A binder for this site has to cover a patch of β-strands and loops where aromatic and small nonpolar side chains sit among acidic and basic ones. Burying nonpolar surface is generally favorable, but any polar group buried with it loses water and needs a new partner. The target is a calcium-mediated lectin domain-containing protein from Pseudomonas, and the binder is a helical minibinder of 84 residues. All structures and binding effects here are computed, not measured.

Target sequence: MSEHSGLLLSNGYLAVGIGNSFFVSEDLTVIHTSQLLRIEAPGTGNSAGKFIITVNNPGNGGTAIPVGPGNPSQLTYERYGYPTRHAGSGSITFVWDPTRKTLDATFEAVLVPVAQYPAVKLTDGAIRYFE

Starting binder: MSGSEFAEPIARRFIAEVERRRGSRLSREEEDQIINAFAHARHLALSDRGGKRERMLRALRNLRAVFAEVTEEDVERLVEELSR

This is the structural model for those sequences.
Amino acid sequence: MSEHSGLLLSNGYLAVGIGNSFFVSEDLTVIHTSQLLRIEAPGTGNSAGKFIITVNNPGNGGTAIPVGPGNPSQLTYERYGYPTRHAGSGSITFVWDPTRKTLDATFEAVLVPVAQYPAVKLTDGAIRYFE
Amino acid sequence: MSGSEFAEPIARRFIAEVERRRGSRLSREEEDQIINAFAHARHLALSDRGGKRERMLRALRNLRAVFAEVTEEDVERLVEELSR
Repeated sequence: MSEHSGLLLSNGYLAVGIGNSFFVSEDLTVIHTSQLLRIEAPGTGNSAGKFIITVNNPGNGGTAIPVGPGNPSQLTYERYGYPTRHAGSGSITFVWDPTRKTLDATFEAVLVPVAQYPAVKLTDGAIRYFE
Repeated sequence: MSGSEFAEPIARRFIAEVERRRGSRLSREEEDQIINAFAHARHLALSDRGGKRERMLRALRNLRAVFAEVTEEDVERLVEELSR
């Protein structure tokens, strides 16, 4: 959480359709190294849970990267009291500006069914982050 | 102003219209769906990625799958309103 002169400043967002519902986070943690891009997005307001997206050896992006087992990107949705959900397929396209420390991305995915919970589509994912 | 803060009053006005059309109050869960949908659409509008209108339309059209009271005309108007 960033705070300057008593004001709470937003550092970006992650928003996505999840099934017939919607998720929003306005409190992102983004780490970008040569080996890993990691985006953590706990839900804010009335959005429950947390999304975690990783990209191995991310570079600065620019082209679509597949998501899911065996792919460079993984996506996880965690919610207290529920089984952790993992994307079995999907795509993320991002641009990282290493000078400005900014991220802009779009994504989509399908969460694998687990226990009684069916597959869930993640649609129209949008991410913006700035330091 | 965050995308969620921008979108919430627009969502609340629309919730009132859905309630009027239905003739009954929405549940807390139904309200949250609309509020989050509007916040999602606003964040799509704020993204630097292309194809914003198409993605906003798709996101808001999903409300029609849940709320019979939402029309295609509503969706088109809301895209304009949330894009301001």

Each mutant is made from, and compared with, the best design so far, which I call the template. Mutations are always in the binder.

## A59F

Predicted binding under A59F is severely impaired. A59, in helix 3, only grazes the target's F22 and D124, and with phenylalanine there the binder has no reliably modelled placement. The ring probably needs more room than this position offers.

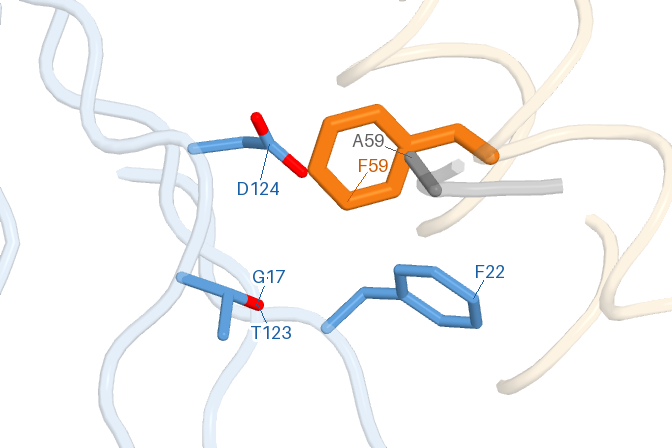
A59F near target G17, F22, T123 and D124, with the old side chain gray, the new one orange and target residues blue. Only one of the repeated predictions is pictured each time, with dashes for its possible hydrogen bonds; only those that persist from model to model count as bonds in the text.

## R49M

When you put R49M into the binder, predicted affinity rises. The loop arginine lies against target D104 and T106 without forming a salt bridge. Methionine keeps both contacts and adds target T93 and A105, so a flexible, uncharged chain seems to suit this strand surface better. R49M joins the template.

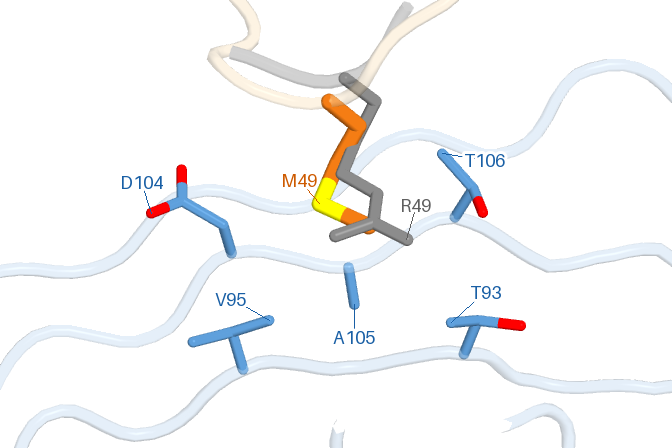
R49M with target T93, V95, D104, A105 and T106.

## L46Q

Against the template, L46Q ranks lower for predicted binding. This helix 2 position keeps its backbone hydrogen bond to target R128 but stops packing against target Y13. Glutamine's polar amide is presumably a poorer cover for the aromatic ring than leucine.

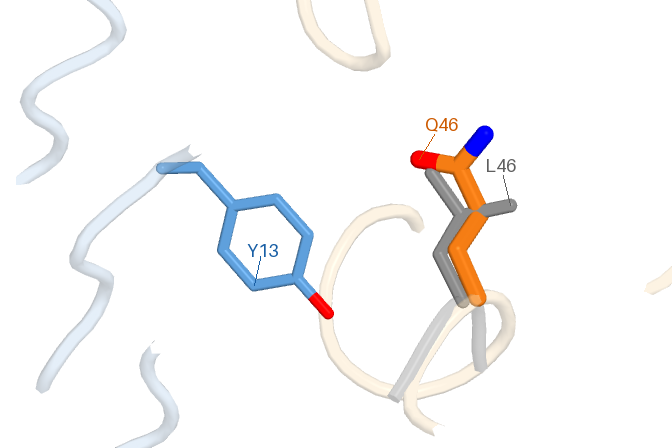
L46Q with target Y13.

## A37L

Next to the template, the A37L mutant is predicted to bind worse. Either side chain contacts target F22 from helix 2. Binder N36 even gains a hydrogen bond to the F22 backbone, and binder N62 gains packing against F22. Extra contacts need not mean a better fit, and leucine's bulk may disturb how the helix sits.

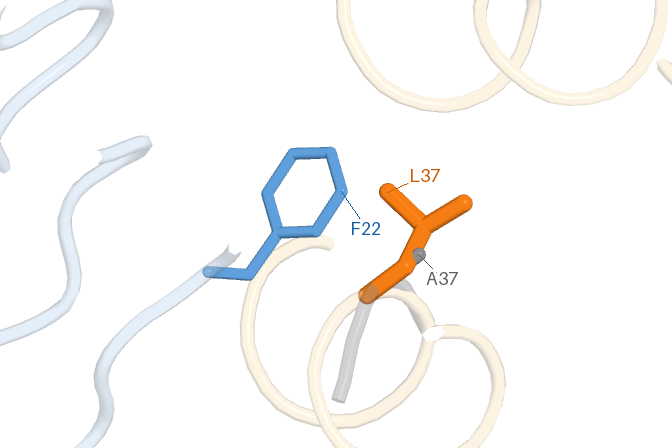
A37L with target F22.

## H40A

H40A greatly weakens predicted binding. From helix 2, histidine nestles against target A15, V16, F22 and D124 and hydrogen-bonds to the D124 backbone. The mutant yields no trustworthy complex, likely because a methyl group replaces neither the ring's surface nor its polar nitrogens.

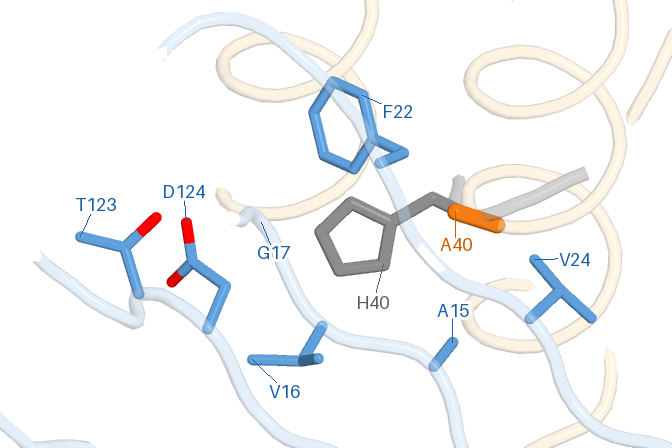
H40A with target A15, V16, G17, F22, V24, T123 and D124.

## A37Y

Computed affinity following A37Y turns out far lower. Alanine rests on target F22, whereas the tyrosine mutant cannot be placed with confidence. Together with leucine, this suggests a tight space where size matters more than the chance to pair aromatic rings.

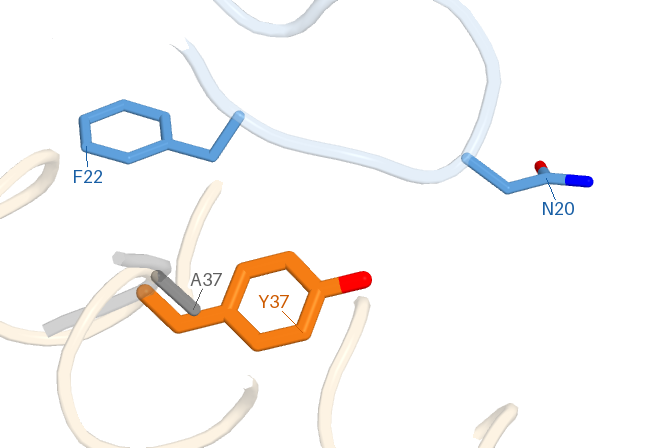
A37Y with target N20 and F22.

## S4H

Modelled binding under S4H is impaired. In helix 1, serine hydrogen-bonds to target E26 through both backbone and side chain, while histidine keeps only the backbone bond. Binder S47 and D48 gain hydrogen bonds to target D104, but these apparently do not make up for a small hydroxyl well placed against a carboxylate.

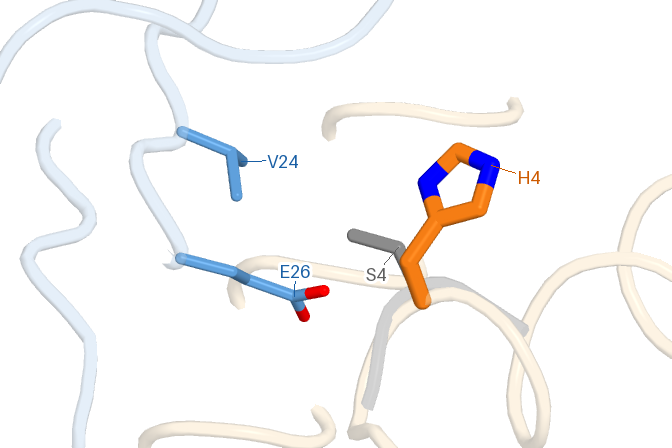
S4H with target V24 and E26.

## R58A

When you introduce R58A, expected affinity falls sharply. Arginine reaches from helix 3 to form a salt bridge with target D124. Alanine has neither the charge nor the reach, and no dependable binding arrangement emerges, which suggests the pair helps anchor the binder.

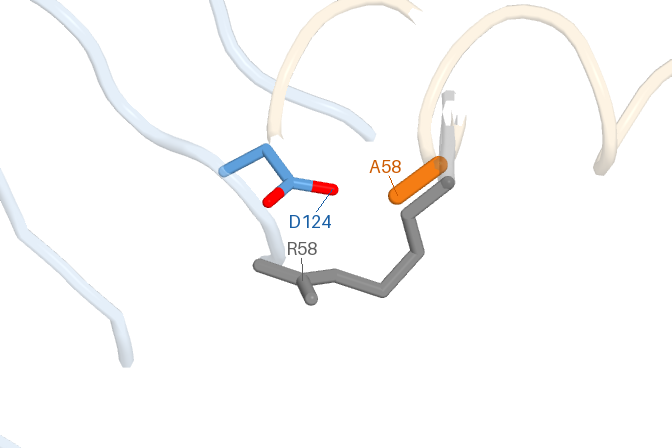
R58A with target D124.

## E5Q

E5Q ranks about level with the template for predicted binding. Neither glutamate nor glutamine makes a lasting target contact from this helix 1 position, so removing the charge probably matters little. The template keeps E5.

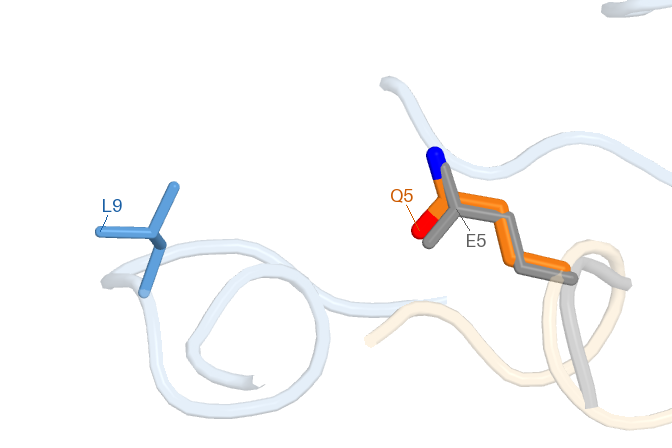
E5Q with target L9.

## E5K

The E5K mutant is expected to bind about as well as the template. Lysine just brushes target L7, where glutamate has no steady contact. Tolerance of a full charge reversal suggests a peripheral position, and E5 again stays.

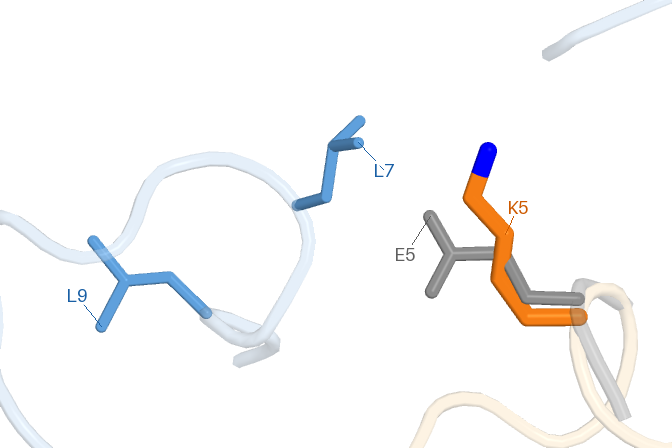
E5K with target L7 and L9.

## Q33W

Q33W improves predicted binding. In the template, this helix 2 glutamine only skims target N20 and F22. Tryptophan packs against F22 and hydrogen-bonds to the N20 backbone, plausibly helping because an indole combines a broad nonpolar face with an NH donor. Q33W is carried forward alongside R49M.

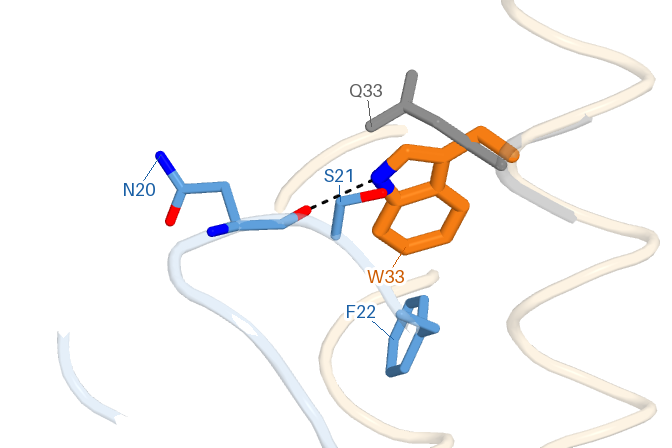
Q33W with target N20, S21 and F22.

## A59I

Predicted affinity after A59I comes out much lower. Isoleucine presses against target F22 and D124, which alanine hardly reaches, and other contacts shift. Binder L44 trades target D124 for A126, and binder D48 loses its salt bridge to target R128, although binder H40 and S47 gain contacts with target D124 and D104, respectively. As with phenylalanine, added bulk seems to disturb the wider fit.

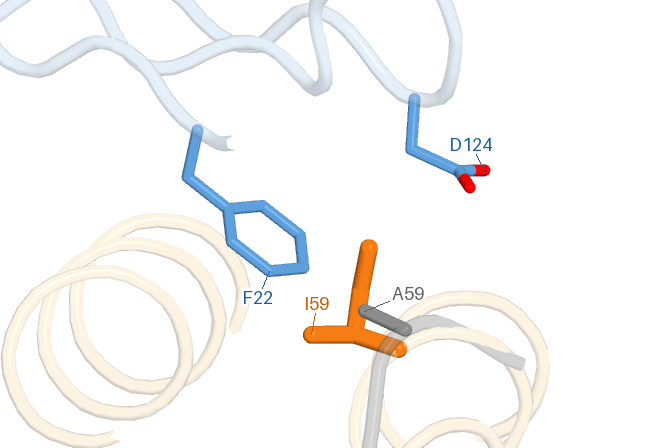
A59I with target F22 and D124.

## D48R

Computed binding under D48R is greatly improved. The loop aspartate forms a salt bridge with target R128 but sits near the like-charged target D104. Arginine reverses this, pairing with D104 while lying near R128, and it also packs against both. Each residue has an attraction and a repulsion, so the gain may come from the longer chain's packing or a better-placed charge. D48R enters the template.

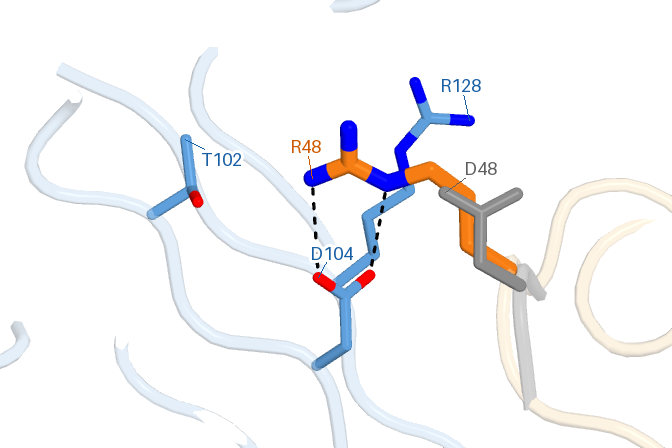
D48R with target T102, D104 and R128.

## A37I

Put A37I into the binder and modelled affinity falls. Isoleucine still contacts target F22, and binder N36 gains a hydrogen bond to that residue's backbone, as it does with leucine. The contacts alone do not explain the loss, but crowding would fit all three larger replacements.

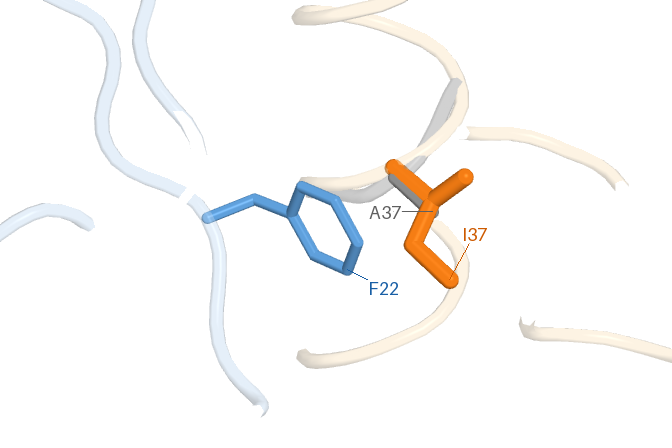
A37I with target F22.

## N36E

Compared with the template, N36E ranks about equally for predicted binding. The helix 2 asparagine lightly touches target F22 and N46. Glutamate settles against F22, and binder H43 gains contact with target V24, with no evident net benefit. N36 stays.

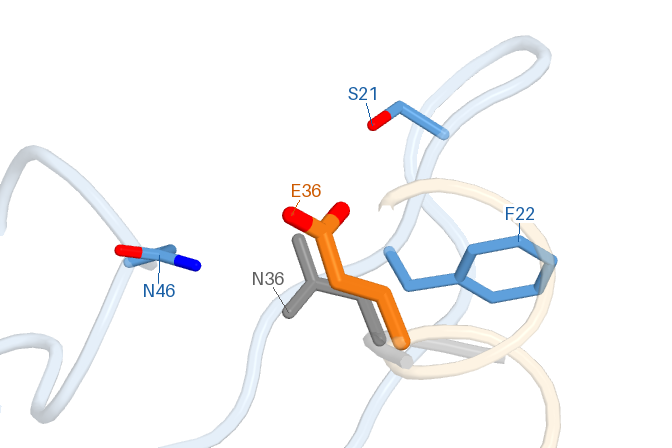
N36E with target S21, F22 and N46.

## N36H

Next to the template, the N36H mutant is predicted to bind about equally well. Histidine turns the glancing contacts with target F22 and N46 into packing and hydrogen-bonds to the target's S47. The cost of stripping water from polar groups may offset these gains. The template is unchanged.

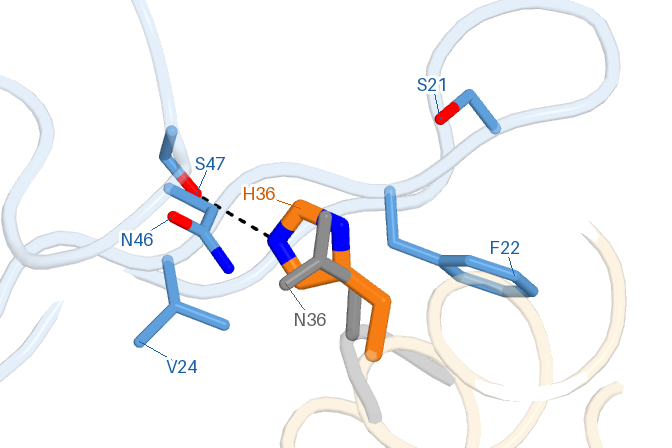
N36H with target S21, F22, V24, N46 and S47.

## R58Y

R58Y drastically weakens predicted binding. Tyrosine cannot reproduce arginine's salt bridge to target D124, and the mutant's position on the target is uncertain. Since small and large neutral replacements both fare badly, the positive charge is probably what counts.

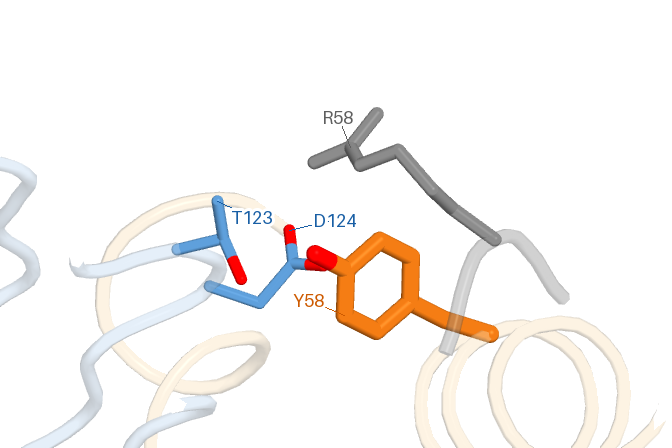
R58Y laid onto the template's pose, with target T123 and D124.

## What this target wants

The best design carries Q33W, D48R and R49M, and ranks far above the start for predicted binding, with a confidently modelled interface.

Final binder: MSGSEFAEPIARRFIAEVERRRGSRLSREEEDWIINAFAHARHLALSRMGGKRERMLRALRNLRAVFAEVTEEDVERLVEELSR

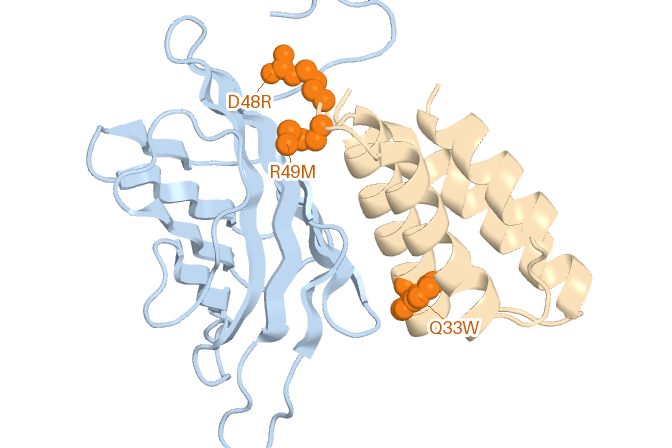
The final complex, with the target pale blue, the binder pale orange and side chains that differ from the start as orange spheres.

The predictions favor a binder whose helix 2 lies close against the target's strands. That means histidine at 40 for packing and a hydrogen bond to the target D124 backbone, nonpolar leucine at 46 against target Y13, and tryptophan at 33 to cover target F22 while bonding to the N20 backbone.

Around that helix, they favor partners for the target's acids: a small hydroxyl at binder position 4 for E26, arginine at 48 for D104 and arginine at 58 for D124. At 49, where arginine makes no salt bridge, methionine's broader packing is preferred. Binder positions 5 and 36 tolerate the replacements tried without gaining from them.

The changes to avoid, by these predictions, are removing the binder's H40 ring, neutralizing its R58 and enlarging its A37 or A59. Both alanines lie by target F22, and every larger side chain tried there ranks lower, even when it adds contacts.